User: The target is a sugar O-acetyltransferase from Micrococcales, possibly one domain of it: MLNIADDADIDAQVVFNHSDRVTITVGANTRIYRGSEFTGDILVGSDVFINRDCYVRPNTTIGDRVNIGPFVRLVTDTHDVGPHERRAGTVRHDAIVIGDGSWIGASSTVLAGVRIGAGSVVAAGSVVTDDVPDDVVVAGVPAKIVKRLAR

The starting design is a minibinder of 90 residues: MATERELRRRIRRLDRRIERRLRELRRLAREPGARAGLAAAAAELESWRLVARYALRTDMERLELKGLVQIMENQINRADDEIDRYRGGQ

Predicted complex (target, then binder):
């Protein structure tokens, strides 16, 4: 299923991979730019801005008033670590949750199972490997807290 | 057209159905020879329960609630498929 709010502004080149068993929802006043690809199940909130060429994998929730820069990758895909003969074991999609009001900087990657707290900032070019609390700035590879923000 | 109130009632019912599937998935995942897919299905269900709890505490809009209902139904179906695969392999 594909549920897009009537007032959402979705570029024609955005790809939504959905079916009768896979749902993508995009809330009110949300804008999504060209080249971005979504594979459900995905829930995108209201008043969200998603820039060009983003890659959003299954089991992702994006909250309200989130800004996502260009070339951001939200990669829920992971594997159990297998034996020497094949390290990538059984695939799974560990949830990514982007908290309300957060800002994900350009070219950042958020890894499987990560929760980004509300009102937090991921600096451009970061790789987020661990949960981010509310109201902080994280930066780097791997991303670390570099600043705390006032509410 | 379902109202926000009706959708919230459906989400509460779906959450109880998910809880029953989680109990079954966790029990089966502990058996000798259990497949990794059982544990993965349980993890996916748990994450959507957190979204459901958030939705029930907030003013989430009707379209988002409708989407969440559909997703919760999809996740239950995936869990049932995984349980059936495990039992069919017995």
């Amino acid at each position: 299923m594909l549920n897009i709010a009537d007032d959402a502004d979705i570029d024609a080149q955005v790809v939504f991979n959905h079916s009768d068993r896979v749902t993508i929802t995009v809330g009110a006043n949300t804008r999504i730019y060209r080249g971005s690809e979504f594979t459900g199940d995905i829930l995108v909130g209201s008043d969200v801005f998603i820039n060009r060429d983003c890659y959003v994998r299954p089991n992702t929730t994006i909250g309200d008033r989130v800004n996502i820069g260009p070339f951001v990758r939200l990669v829920t895909d992971t594997h159990d670590v297998g034996p020497h003969e094949r390290r990538a074991g059984t695939v799974r999609h560990d949830a990514i949750v982007i908290g309300d009001g957060s800002w994900i900087g350009a070219s950042s990657t958020v890894l499987a199972g990560v929760r980004i707290g509300a009102g937090s900032v991921v600096a451009a070019g970061s790789v987020v490997t661990d949960d981010v609390p509310d109201d902080v700035v994280v930066a780097g590879v791997p991303a670390k807290i570099v600043k705390r923000l006032a509410r | 057209m379902a109202t926000e109130r009706e959708l919230r009632r459906r989400i509460r019912r779906l959450d109880r159905r998910i809880e029953r599937r989680l109990r079954e998935l966790r029990r089966l995942a502990r058996e000798p020879g259990a497949r990794a897919g059982l544990a993965a299905a349980a993890a996916e269900l748990e994450s959507w329960r957190l979204v459901a709890r958030y939705a029930l505490r907030t003013d989430m809009e009707r379209l988002e609630l409708k989407g969440l209902v559909q997703i919760m139904e999809n996740q239950i179906n995936r869990a049932d498929d995984e349980i059936d695969r495990y039992r069919g392999g017995q």

Where do they meet?

Reply: The binder's second and third helices lie across the target's strands and adjoining loops. Binder N74, Q75 and R78 converge on target D41, binder W48 rests against target D41, L43 and N59, and binder D81 pairs with target R21. Target D64 and D100 form another acidic area, near binder E64 and Y54. All structures and binding effects described here are computed, and none is measured.

User: Would E61M/N74S help or hurt the interaction with the target?

Reply: It is predicted to hurt badly, so the starting sequence remains the working design. Binder N74 hydrogen-bonds to target T23, D41 and the backbone of R21, while binder E61 only grazes target A28 and S46. Serine is probably too short to span the asparagine's partners, but the candidate has no reliable placement on the target, and the two edits cannot be separated.

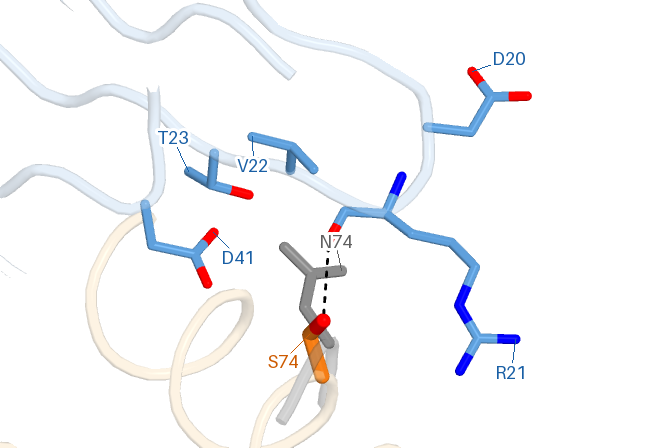
N74S near target R21, T23 and D41, with the old side chain gray, the new one orange and target residues blue. The close-ups each come from a single predicted structure, whose polar contacts are dashed; the description keeps to bonds found in a majority of the models.

User: Is the K66P/G67N candidate a poorer binder than the working design?

Reply: Yes, a far poorer one in the prediction, with no convincing bound arrangement. Both positions are in helix 3, where K66 brushes target N3 and G67 lies close to target N3, T23 and T25. Proline may disrupt the helix, and asparagine may crowd a gap that suits glycine.

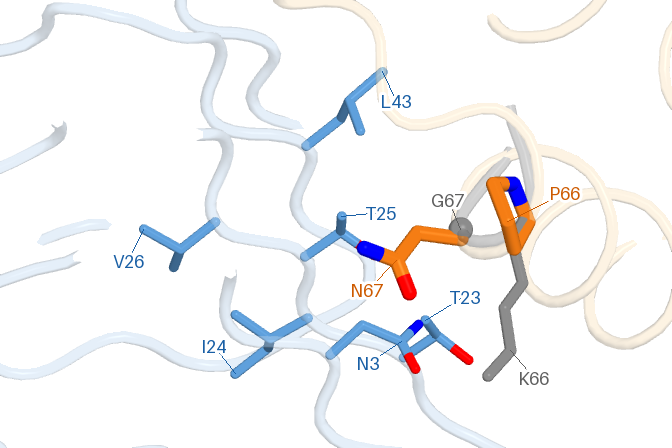
K66P/G67N laid onto the working design's pose, near target N3, T23 and T25.

User: What's the likely effect of E61K/D81K?

Reply: Likely a loss in binding. Binder D81 forms a salt bridge with target R21, and lysine replaces that attraction with two neighboring positive charges, a plausible cause of the loss. In the binder's loop, K61 keeps a faint contact with target S46 but no longer reaches A28, which could also contribute.

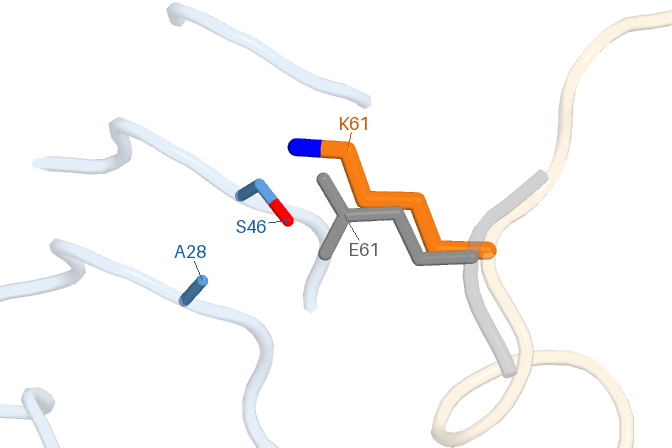
E61K beside target A28 and S46.

User: Does N74Y/Q75K/R78N strengthen or weaken the complex?

Reply: It greatly weakens the modelled complex, leaving no dependable pose. All three original side chains engage target D41, R78 through a salt bridge, and binder N74 and R78 also hydrogen-bond to the backbone of target R21. A bulky tyrosine and a shorter, neutral asparagine could dismantle that network. The lysine's own effect cannot be read from this combination.

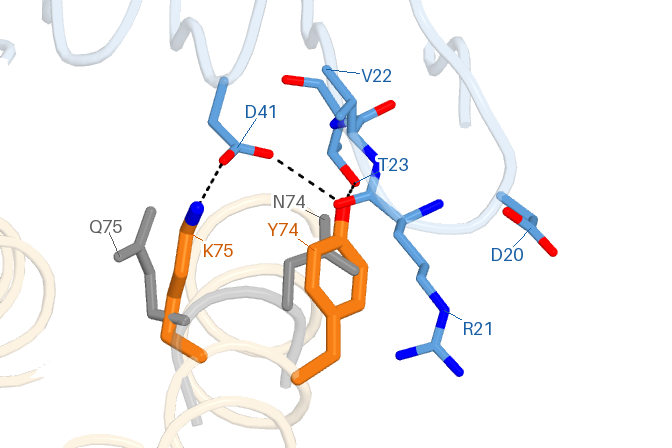
N74Y and Q75K near target R21, T23 and D41.

User: Would L50V/Q70Y help or hurt?

Reply: It is expected to hurt a great deal, and the binder's position becomes uncertain. Binder Q70 lies against target M1 and T23 and hydrogen-bonds to N3, an arrangement that a rigid aromatic ring may not reproduce. Binder L50 only skims target R115, although valine, a poorer helix former, could carry its own cost.

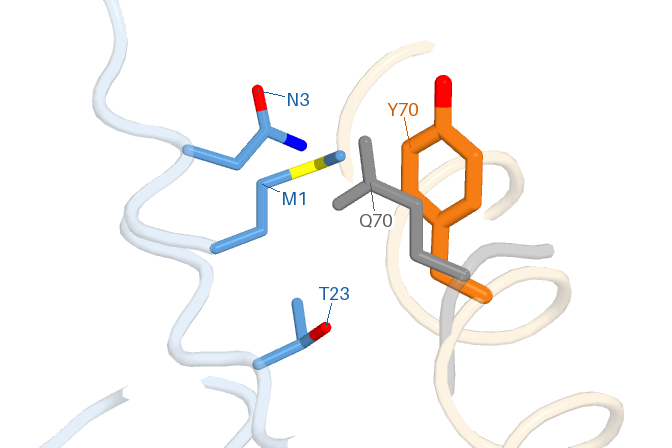
Q70Y among target M1, N3 and T23.

User: Is Y54R/N77R a poorer binder than the working design?

Reply: No, it is predicted to bind better, and it becomes the working design. In helix 2, Y54's hydrogen bond to target D100 gives way to a salt bridge from R54. Binder E44 also gains a hydrogen bond and packing with target N59, and binder E64 settles against target G27. In helix 3, N77 hardly reaches target R21, whereas R77 brings a like charge close to it. The salt bridge seems the likelier benefit, though neither edit is tested alone.

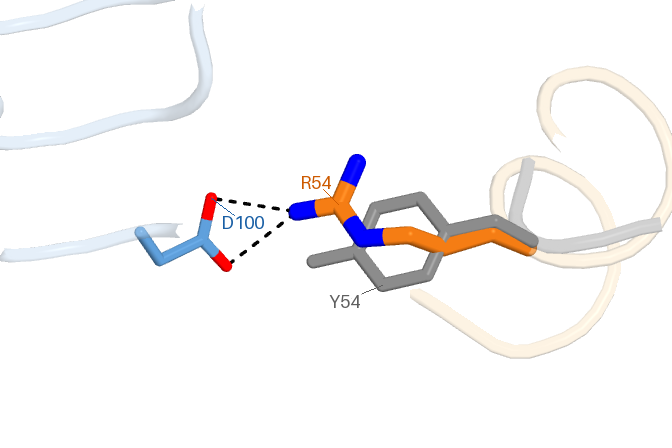
Y54R beside target D100.

User: What's the likely effect of T58R/Q75K?

Reply: Likely a gain in binding, and both edits are carried forward. Binder T58 has no lasting contact from its loop, but arginine there forms salt bridges with target D64 and D100. Binder Q75 hydrogen-bonds to target D41, whereas K75 lies against it, forms a salt bridge with it and hydrogen-bonds to target N59. Both edits bring positive charge to acidic sites, so either or both may be responsible. Elsewhere, binder A36 gains packing with target T90, while binder A40 and V51 lose theirs with target R92 and T61.

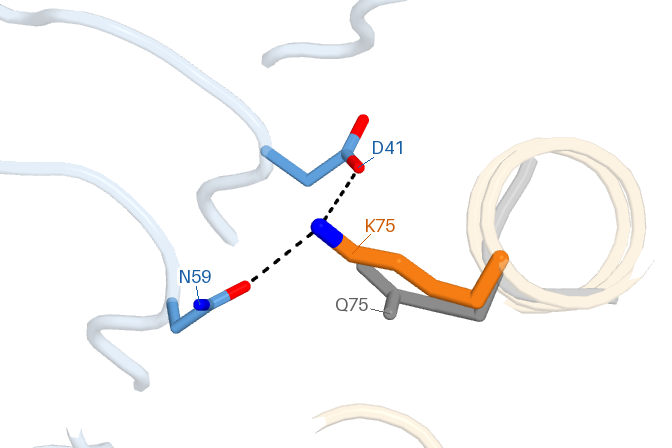
Q75K beside target D41 and N59.

User: Does R58H/Q70R strengthen or weaken the complex?

Reply: It weakens the predicted complex sharply. Histidine, shorter and mostly neutral, loses the salt bridges to target D64 and D100. Binder R70 still rests on target M1 and T23, but its hydrogen bond goes to the backbone of D20 instead of N3. Binder N74 also loses its bond to target D41. These polar losses probably outweigh the renewed packing of binder V51 against target T61.

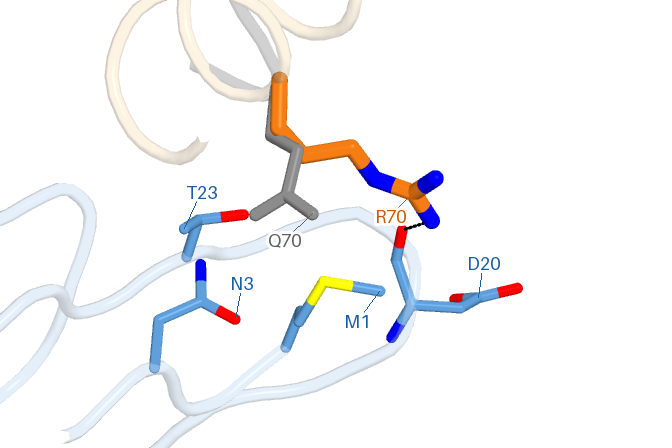
Q70R among target M1, N3, D20 and T23.

User: Would E61T/K75E help or hurt?

Reply: It would hurt severely, according to the prediction, which yields no trustworthy pose. Glutamate puts a negative charge where binder K75 pairs with target D41, so repulsion is a reasonable explanation. Binder E61 has only glancing contacts with target A28 and S46, but its replacement cannot be cleared of blame.

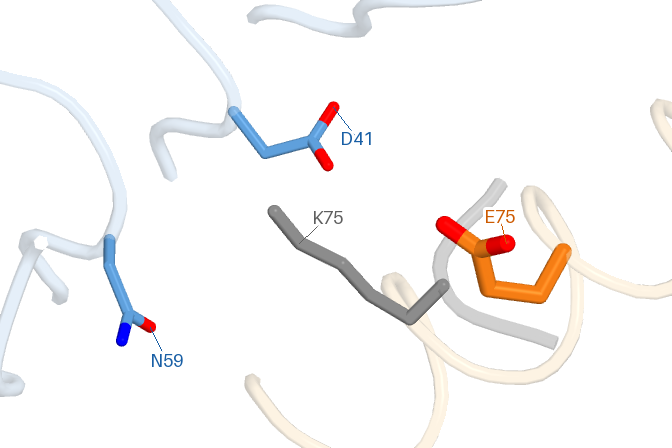
K75E beside target D41 and N59.

User: Is W48L/N74K a poorer binder than the working design?

Reply: Yes, its computed binding is much poorer, and it finds no clear seat on the target. Leucine lacks both the broad ring that binder W48 lays over target D41, L43 and N59 and a side-chain group to hydrogen-bond with N59. Lysine might seem suited to target D41, but it probably cannot copy the bonds that binder N74's compact amide makes around it.

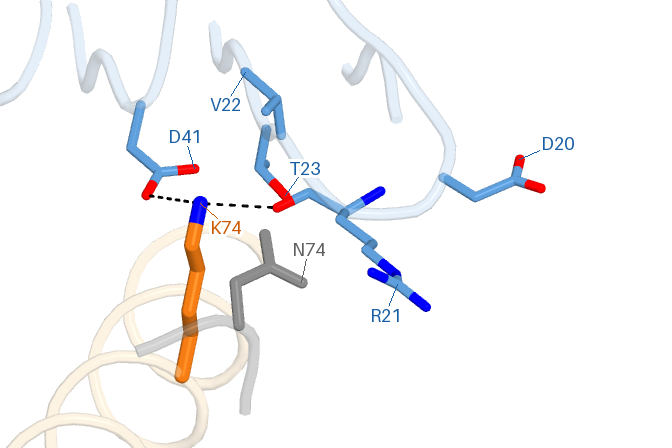
N74K near target R21, T23 and D41.

User: What's the likely effect of L50W/K66E?

Reply: Likely no real change, so neither edit is kept. Tryptophan lies against target V97 and R115, where leucine only brushes R115, and binder E66 loses the lysine's faint contact with target N3. The added packing may be worth little, or the two edits may offset each other.

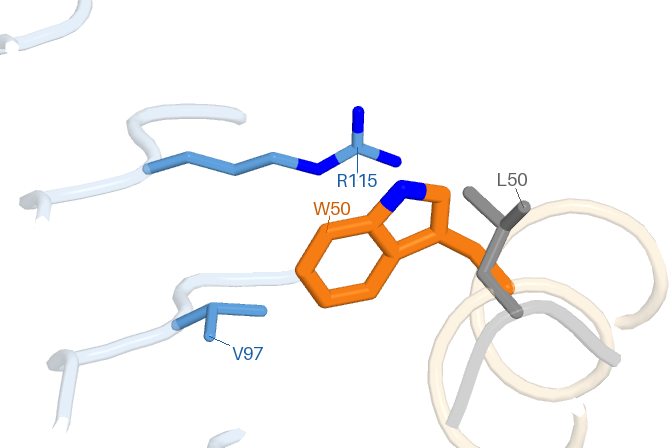
L50W beside target V97 and R115.

User: Does E64D/I71L strengthen or weaken the complex?

Reply: It weakens the modelled complex greatly, and the binder sits differently. In the working design, binder E64 touches target G45 and hydrogen-bonds to S46, while binder I71 rests on target T23 and D41. In the new pose, the aspartate meets target N59, A95 and R115, and the leucine meets target L43 and G63. Even conservative changes in length or branching can apparently upset the fit of helix 3.

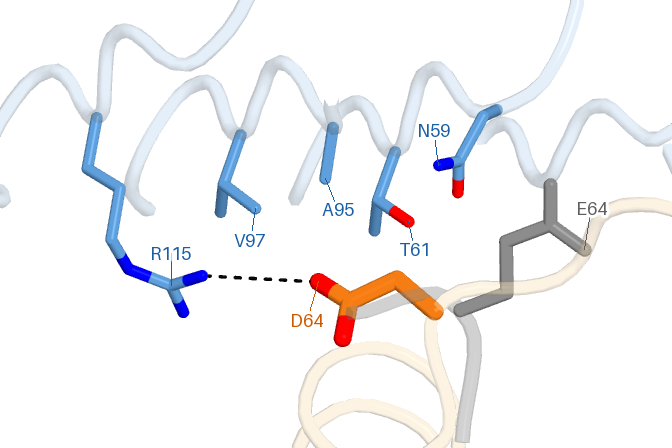
E64D near target N59, A95 and R115, with the earlier binder laid onto the candidate's pose.

User: Would L50A/N74V help or hurt?

Reply: It is predicted to hurt. Valine keeps the asparagine's packing against target R21 but loses the hydrogen bonds to that residue's backbone, T23 and D41. Binder A50 no longer reaches target R115. The salt bridges from binder R54 to target D100 and binder D81 to target R21 also disappear, suggesting that the disturbance spreads across the interface.

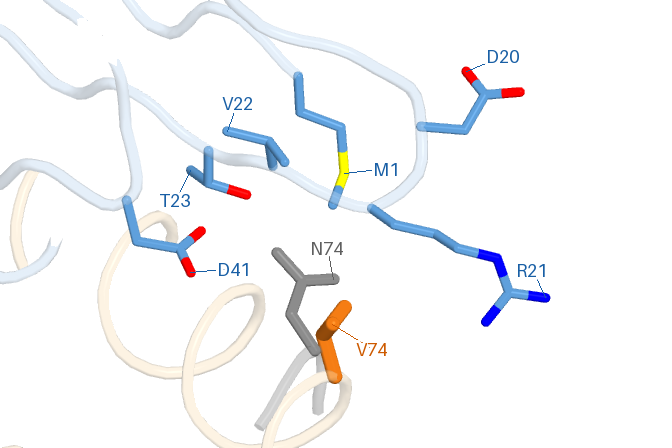
N74V near target R21, T23 and D41.

User: Is M1P/I18F/E64I a poorer binder than the working design?

Reply: No, it is expected to bind better, and all three edits enter the working design. Binder positions 1 and 18 have no persistent target contact before or after. Isoleucine at binder position 64 gives up the hydrogen bonds to target S46 and only lightly touches T25, G27, L43, V44 and G45, but the edit removes a negative charge near target D64. Binder L68 and I71 now also press against target L43. Less repulsion and better hydrophobic packing could explain the gain, although indirect effects from the other two edits remain possible.

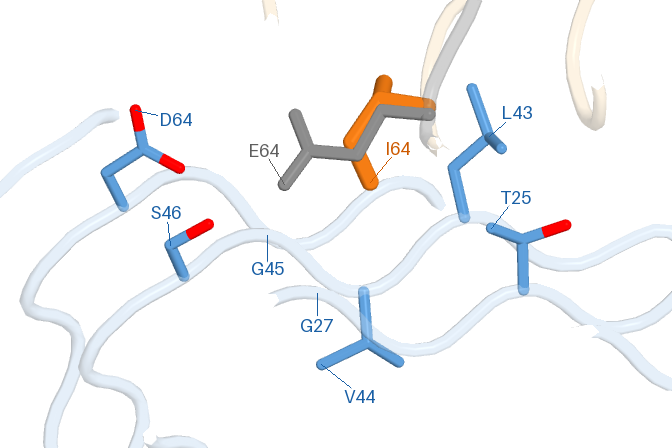
E64I near target G27, L43, G45, S46 and D64.

User: What's the likely effect of A36G/V51A?

Reply: Likely little difference in binding, and the working design stays as it is. Binder A36 packs against target T90, whereas glycine merely grazes T90 and D80. Binder A51 loses the valine's slight contacts with target L43 and T61. These helix 2 contacts appear to contribute little.

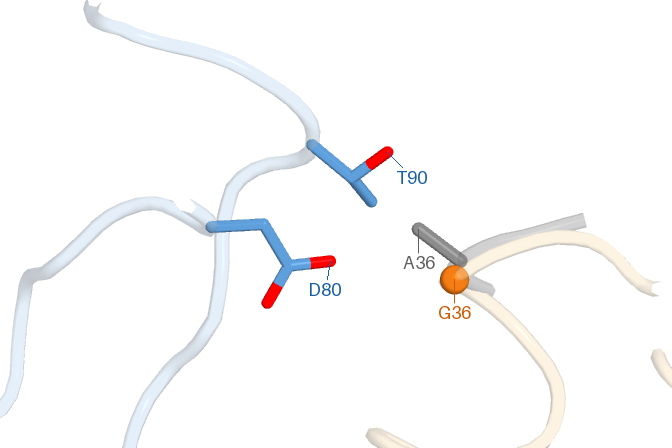
A36G beside target D80 and T90.

User: Does I64L/L68F strengthen or weaken the complex?

Reply: It weakens the predicted complex, so neither edit is kept. Binder L64 fits more closely against target G27, L43 and G45 than isoleucine does, and binder F68 keeps the contact with target L43. However, binder W48 loses its packing with target D41 and L43, as does binder E44 with target N59. The reshaped helix 3 surface may displace helix 2.

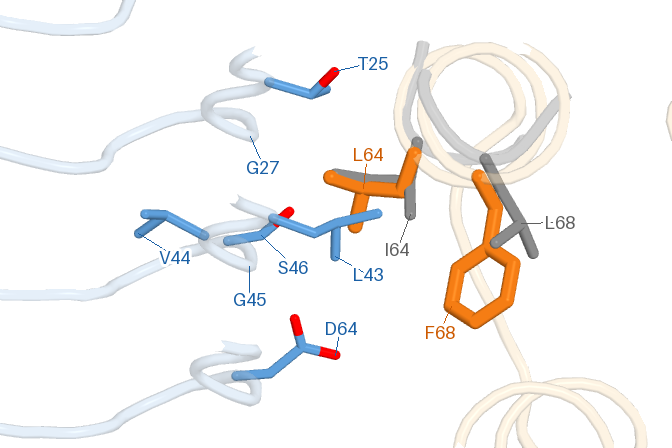
I64L/L68F near target G27, L43 and G45.

User: Which design comes out best overall?

Reply: The one carrying M1P/I18F/Y54R/T58R/E64I/Q75K/N77R, which is predicted to bind far better than the start and has a confidently modelled interface. Its sequence is: PATERELRRRIRRLDRRFERRLRELRRLAREPGARAGLAAAAAELESWRLVARRALRRDMERLILKGLVQIMENKIRRADDEIDRYRGGQ

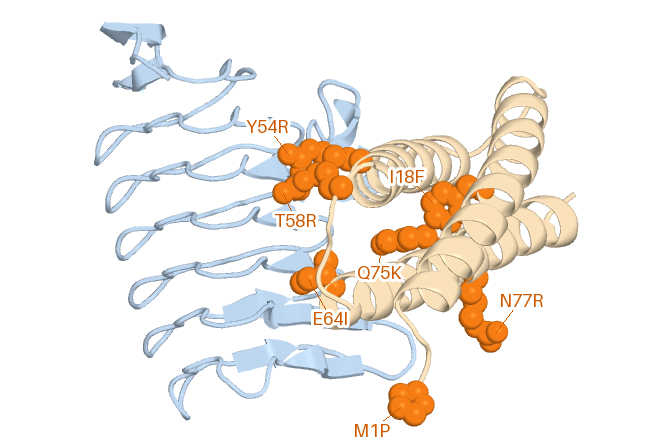
The whole final complex, with the target pale blue, the binder pale orange and side chains that differ from the start as orange spheres.

User: What does this target want from a binder?

Reply: The predictions favor long, positive side chains facing its acidic residues: binder R54 and R58 at the patch formed by target D64 and D100, and binder K75 at target D41. They also favor an acid at binder position 81, opposite target R21.

Alongside those charges, they favor amides at binder N74, bonding to target R21, T23 and D41, and at binder Q70, bonding to target N3. Target L43 is best covered by binder W48, L68 and I71, with an uncharged isoleucine nearby at binder position 64.

They argue against replacing binder N74, losing the charge at binder position 58, reversing it at 75 or 81, or putting proline in helix 3. Extra bulk around target L43 and even subtle swaps at binder positions 64 and 71 look risky, while binder positions 36, 50 and 51 seem more tolerant. Because every candidate combines edits, each preference for a single position remains an inference.